The starting design is a 70-residue helical minibinder, and it has no well-defined resting place on its target, the bacterial chromosome partition protein Smc. Every structure and effect described here is computed, and none has been checked by experiment.

Target: MAEQARVLSVEVLEELRAALVLFKQEAAAALSSVALIIERVHVWLDQQERYWKQEIRKREQAVSEARLELQRRKLMQVLDRPPDTTEQEKALRRAQARLEEAERKLRAVKAWIVQWPRAVNEYRPSGQRLADFLEIEMPKLLAWMQGRIEALEAYLATQPPPSATPPASPPAECSSPPADLPS

Starting design: DEEEEEERKELKKRLKKKKEELEKNYSGEEARFGIKLIEAMEIFLEAPPYNSELFKSAKRVFELLVKALQ

In silico complex, binder last:
Amino acid sequence: MAEQARVLSVEVLEELRAALVLFKQEAAAALSSVALIIERVHVWLDQQERYWKQEIRKREQAVSEARLELQRRKLMQVLDRPPDTTEQEKALRRAQARLEEAERKLRAVKAWIVQWPRAVNEYRPSGQRLADFLEIEMPKLLAWMQGRIEALEAYLATQPPPSATPPASPPAECSSPPADLPS
Amino acid sequence: DEEEEEERKELKKRLKKKKEELEKNYSGEEARFGIKLIEAMEIFLEAPPYNSELFKSAKRVFELLVKALQ
């Protein structure tokens, strides 16, 4: 019935308003958390770039040392007999592979240093729209809902008492004060 | 994870459908506030990173909004 639907709407509006207050709190916390993550990732990427640059220098030195050892072994041949350089060649290939790994890591980090600010810039308008809604529109919505709740409560409190003369409403509707005048 | 991603996609679909219903069937102030709330929820569902408490809160807000506008 229309009056029972309005009573249900008051209770649902109260629950909705409470849920919106909680949502506002959680959304504000999430926005703050994203701001911290943005800064933390930026710092981490800078740290990773420095780390892998240093690793490349170390691994370049290891490749250079392995090449010198291979060359030294080649010079130690005895009278036209070819030297056995198998272990030195393996060591050089391993050092080269480790250098290539470090170079791949640095390229990936450098790509992210470029891509991360772009992703942040794509996010910021959406985050700002949510922040603006929470700061500007949400208080208006909450105030409007409170006014609607108070108006409905005032309307229900001013419903006429059931009259001795009007036709009786169905028993289920008598628990909600309908248009009948209260005694 | 992928199950929560499916729930998020389903909620996005329900938000869009309800928004279209409000735009078509209502023209009052209640409908405009409902549409504005739905638009805010769509914005937050696009915002990374995932926050399961915020998603649960948004889902509850949507269910109550639907109930309030019956």

Each design makes swaps in the binder and is compared with the parent, the best design so far.

We begin with tyrosine 26 to lysine and alanine 47 to isoleucine, both in loops, plus glutamate 53 to lysine and serine 57 to threonine in helix 3. None of the old residues has a reliable contact. Which is predicted to bind more tightly, this design or the start?

Prediction: this design, which becomes the parent. Ile47 rests against the target's Tyr123 and Leu130. Lys53 forms a salt bridge with the target's Glu26, while Thr57 hydrogen-bonds to that glutamate and packs against Leu22 and Phe23. Lys26 finds no steady partner. Replacing a repelling charge with an attracting one plausibly helps, but the four swaps share the credit.

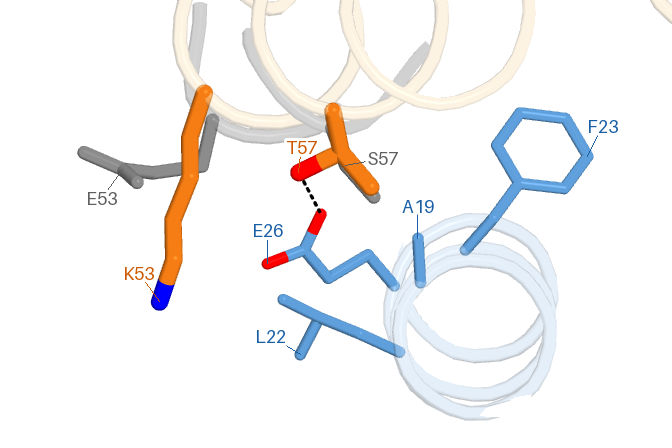
Serine 57 to threonine and glutamate 53 to lysine, with old side chains gray, new ones orange, and the target's Ala19, Leu22, Phe23 and Glu26 blue. In every panel, a dashed line is a polar contact in that particular model; a bond that most other predictions lack is treated as absent in the text.

Assume we change isoleucine 47 to tyrosine, lysine 53 to methionine, lysine 67 to glutamine and alanine 68 to threonine. The first two hold the contacts just described, Lys67 touches the target's Val12, and Ala68 grazes Val12, Leu13 and Leu16. Is binding predicted to drop?

Prediction: yes, and the binder loses its defined position. Methionine cannot form the salt bridge, which is one possible cause among several.

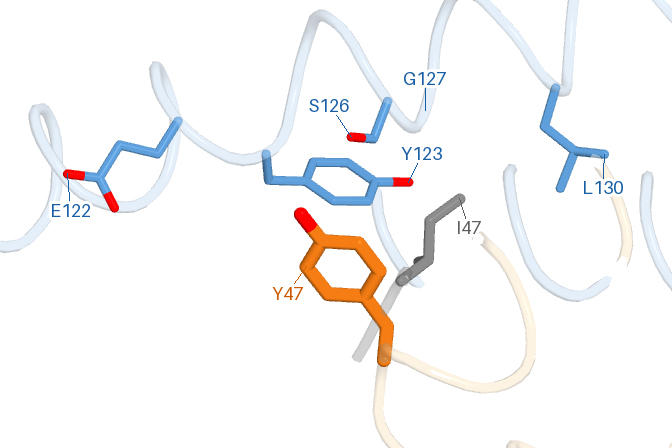
Isoleucine 47 to tyrosine, with the target's Tyr123, Ser126 and Leu130.

Glu29, in the binder's helix 2, lies against the target's Trp144 and hydrogen-bonds to it. Up, down or flat: where does glutamate 29 to leucine send predicted binding?

Prediction: down, with no dependable placement. Leucine cannot accept a hydrogen bond, so that bond may help to position the helix.

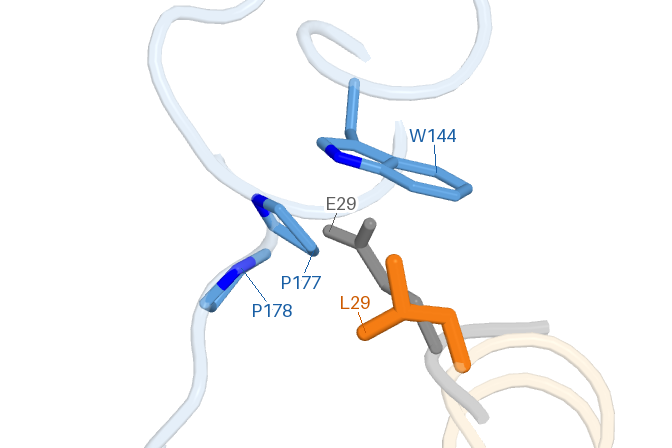
Glutamate 29 to leucine, with the target's Trp144, Pro177 and Pro178.

Leu64, in the binder's helix 3, packs against the target's Glu15 and Leu16. Does leucine 64 to isoleucine make a poorer predicted binder than the parent?

Prediction: yes, and its placement becomes uncertain. Isoleucine is the same size but branches nearer the backbone, which suggests that shape matters here.

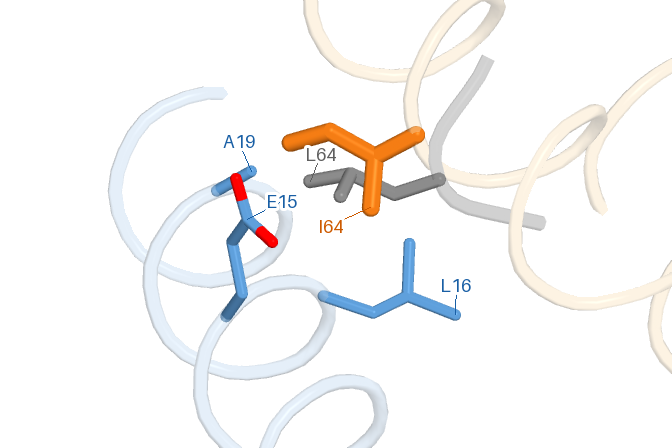
Leucine 64 to isoleucine, with the target's Glu15, Leu16 and Ala19.

In helix 2, Phe33 meets the target's Leu141 and Trp144, while Met41 has no consistent partner. Do phenylalanine 33 to tyrosine and methionine 41 to leucine do anything to predicted binding?

Prediction: yes, they strengthen it, and this is the new parent. Tyr33 keeps both contacts, and the binder's Leu41 and Phe44 now reach the target's Phe23. Less flexible than methionine, leucine may settle better against that ring, though neither swap is tried alone.

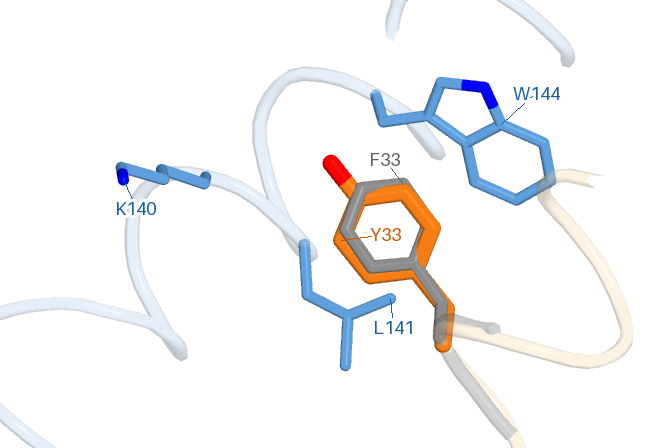
Phenylalanine 33 to tyrosine, with the target's Lys140, Leu141 and Trp144.

In helix 3, Ala58 sits against the target's Phe23, and Leu65 just brushes its Leu16. With alanine 58 to phenylalanine and leucine 65 to histidine, which should bind more tightly, design or parent?

Prediction: the parent, by a wide margin. The design finds no settled position. A ring may not fit where a methyl group sat, although the polar histidine could also contribute.

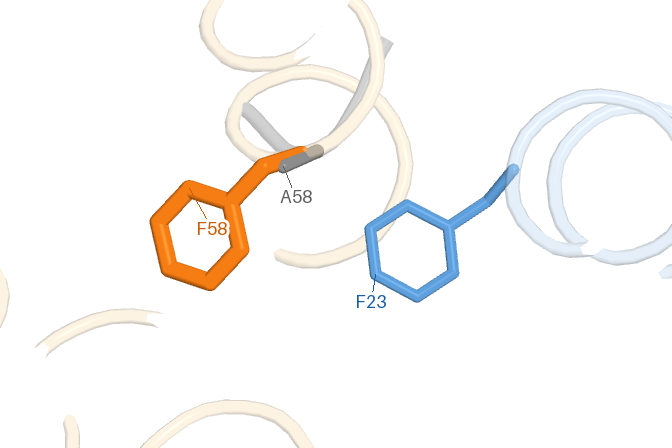
Alanine 58 to phenylalanine, with the target's Phe23.

Suppose we make glutamate 29 to histidine, at the hydrogen bond to the target's Trp144, and alanine 40 to arginine, where helix 2 meets the target's Phe133. Do we expect binding to fall?

Prediction: yes. Both new residues still touch those rings, and the binder's loop at 47 to 49 gains contacts, but the hydrogen bond is gone. Its loss would fit the leucine result, though a long, charged Arg40 may also be unwelcome.

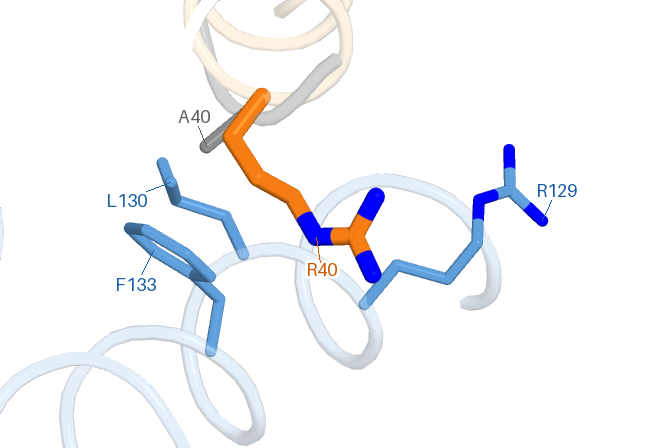
Alanine 40 to arginine, with the target's Arg129, Leu130 and Phe133.

Near the binder's end, Leu65 and Lys67 only skim the target's Leu16 and Val12, respectively. With leucine 65 to valine and lysine 67 to arginine, does predicted binding go up, go down or stay flat?

Prediction: down. Both new side chains pack more fully against those partners, and Ile47 reaches the target's Ser126, so the contacts do not explain the decline.

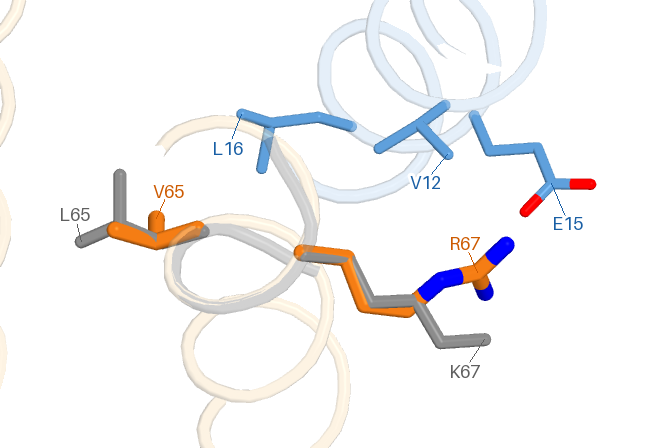
Lysine 67 to arginine and leucine 65 to valine, with the target's Val12, Glu15 and Leu16.

Return to the binder's Leu64, against the target's Glu15 and Leu16. Is leucine 64 to phenylalanine expected to give a poorer binder?

Prediction: yes, far poorer, with no reliable placement. Together with the isoleucine result, this suggests a snug site that needs leucine's shape as well as its greasiness.

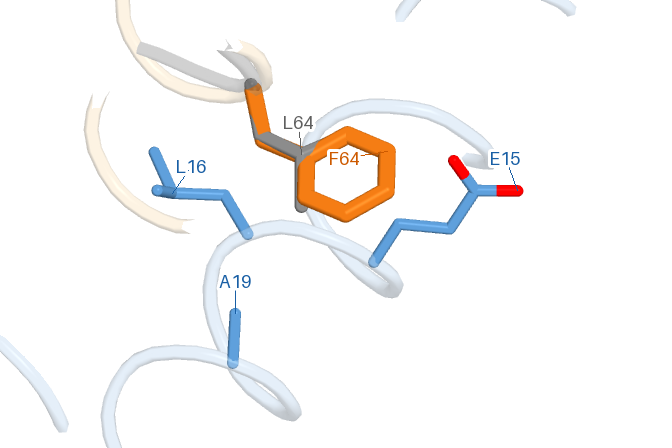
Leucine 64 to phenylalanine, with the target's Glu15, Leu16 and Ala19.

Glu30, in helix 2, also leans on the target's Trp144. Does glutamate 30 to arginine alter predicted binding at all?

Prediction: yes, it weakens it. Arg30 still touches the tryptophan, but the target's Arg148 is nearby, so the likely cost is repulsion between like charges.

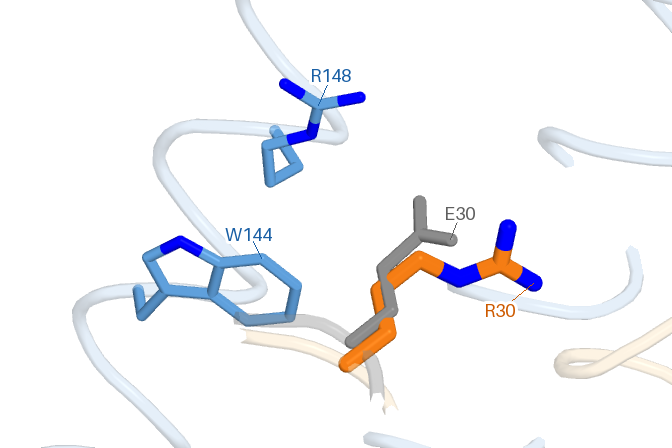
Glutamate 30 to arginine, with the target's Trp144 and Arg148.

The binder's Leu41 rests on the target's Phe23. Compare leucine 41 to tryptophan with the parent: which is the tighter predicted binder?

Prediction: the parent. Trp41 keeps the contact and small gains appear elsewhere, but the binder's Phe44 loses touch with Phe23. The larger ring probably crowds this patch.

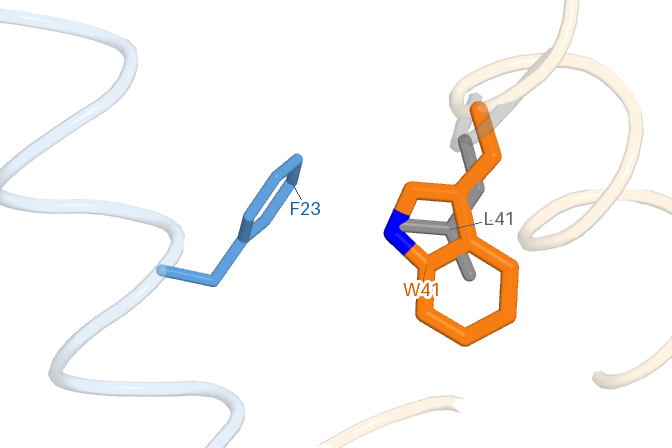
Leucine 41 to tryptophan, with the target's Phe23.

Now take isoleucine 43 to serine, threonine 57 to leucine, leucine 64 to histidine and leucine 65 to valine. Ile43 covers the target's Ser126, Arg129 and Leu130, Thr57 hydrogen-bonds to its Glu26, and the leucines lie by its Leu16. Is binding predicted to drop?

Prediction: yes, steeply. Ser43 retains only Leu130, and Leu57 still packs but cannot make the hydrogen bond. His64 and Val65 keep their old partners. The binder's Lys53 and Leu54 also lose packing, and gains at 44 and 47 apparently do not compensate. No single swap can be blamed.

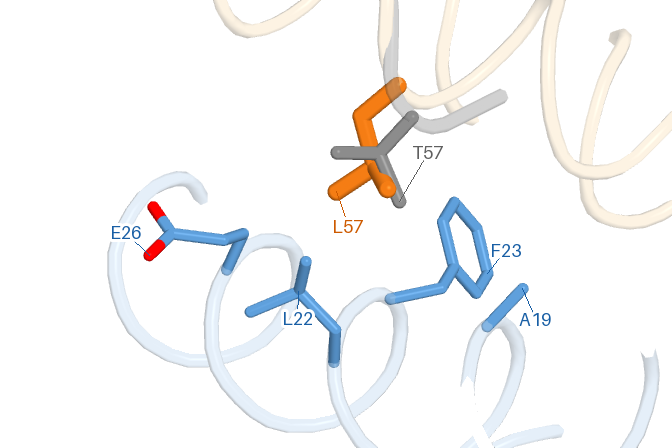
Threonine 57 to leucine, with the target's Leu22, Phe23 and Glu26.

Consider glutamate 30 to lysine, leucine 41 to glutamine, alanine 58 to lysine and alanine 68 to isoleucine. On the target, Glu30 touches Trp144, Leu41 and Ala58 touch Phe23, and Ala68 grazes Val12, Leu13 and Leu16. Is predicted binding up, down or flat?

Prediction: far down, and the binder's position is unresolved. Polar side chains at Phe23 and another positive charge near Arg148 are both plausible causes.

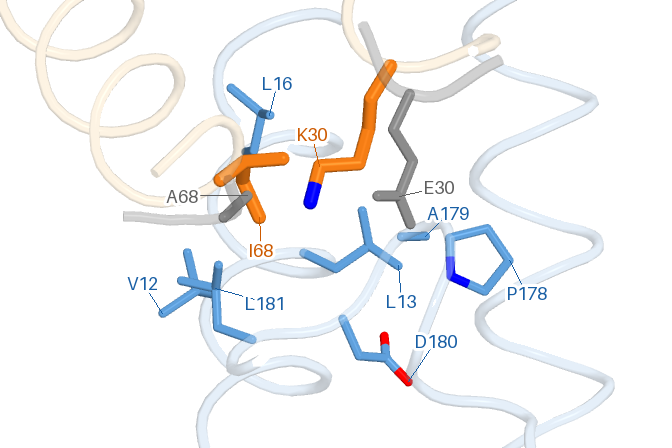
Alanine 68 to isoleucine and glutamate 30 to lysine, with target residues including Val12, Leu13 and Leu16.

Phe44, late in the binder's helix 2, packs against the target's Phe23. Does phenylalanine 44 to asparagine make a poorer predicted binder?

Prediction: no, a far better one, and it becomes the parent. Asn44 still touches Phe23, while the binder's Ile47, Pro48 and Pro49 gain the target's Ser126, Tyr123 and Ala30, respectively. A smaller side chain may let the loop settle closer. Those same contacts appeared in the weaker design with His29 and Arg40, however, so they do not guarantee a gain.

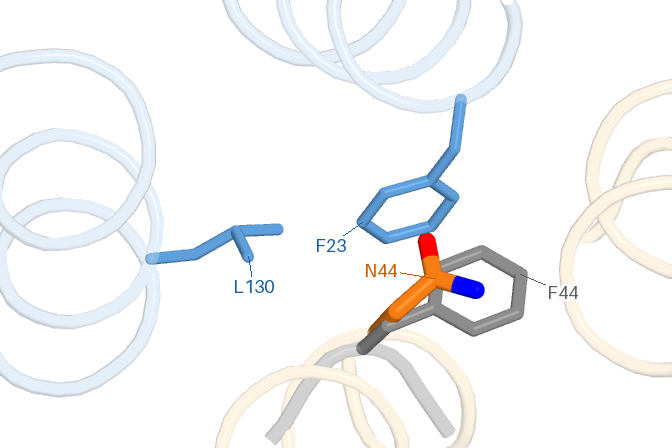
Phenylalanine 44 to asparagine, with the target's Phe23 and Leu130.

The binder's Ala58 still sits against the target's Phe23. Does alanine 58 to serine do anything to predicted binding?

Prediction: not really, and the parent stays. Ser58 only grazes the ring, and the binder's Ile47 and Thr57 each lose a little packing. Serine is probably tolerated because it is small, unlike the phenylalanine and lysine tried here in combinations.

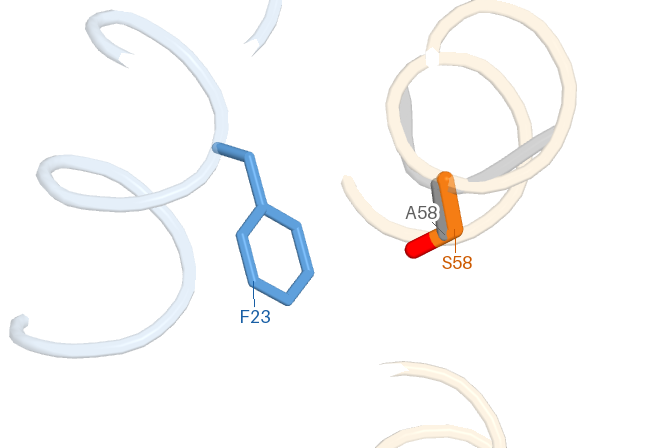
Alanine 58 to serine, with the target's Phe23.

The best design overall therefore carries Lys26, Tyr33, Leu41, Asn44, Ile47, Lys53 and Thr57. It has a well-defined modelled interface and is predicted to bind far better than the start.

Final design: DEEEEEERKELKKRLKKKKEELEKNKSGEEARYGIKLIEALEINLEIPPYNSKLFKTAKRVFELLVKALQ

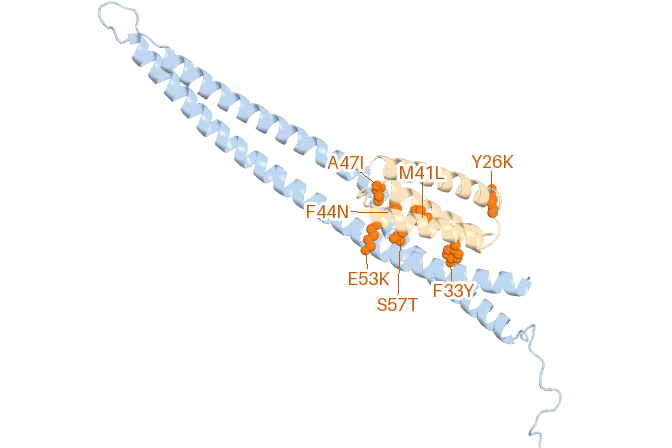
The final complex, with the target pale blue, the binder pale orange, and side chains that differ from the start as orange spheres.

What does this target want? The predictions favor two binder helices and their connecting loop lying across its helical surface. Around the target's Phe23, they favor modest side chains: leucine at 41, asparagine at 44, and alanine or serine at 58. Hydrophobic packing extends through the binder's Tyr33, Leu37, Ile43, Ile47, Leu54 and Val61, with leucine specifically preferred at 64.

Polar partners complete the modelled interface. The binder's Glu29 hydrogen-bonds to the target's Trp144, Glu30 pairs with its Arg148, and Lys53 and Thr57 hold its Glu26. The binder's Lys36 and Arg60, never varied, form salt bridges with the target's Glu137 and Glu15. The predictions argue against large rings crowding Phe23, a positive charge at binder position 30, giving up the hydrogen bonds, and assuming that more contact means tighter binding.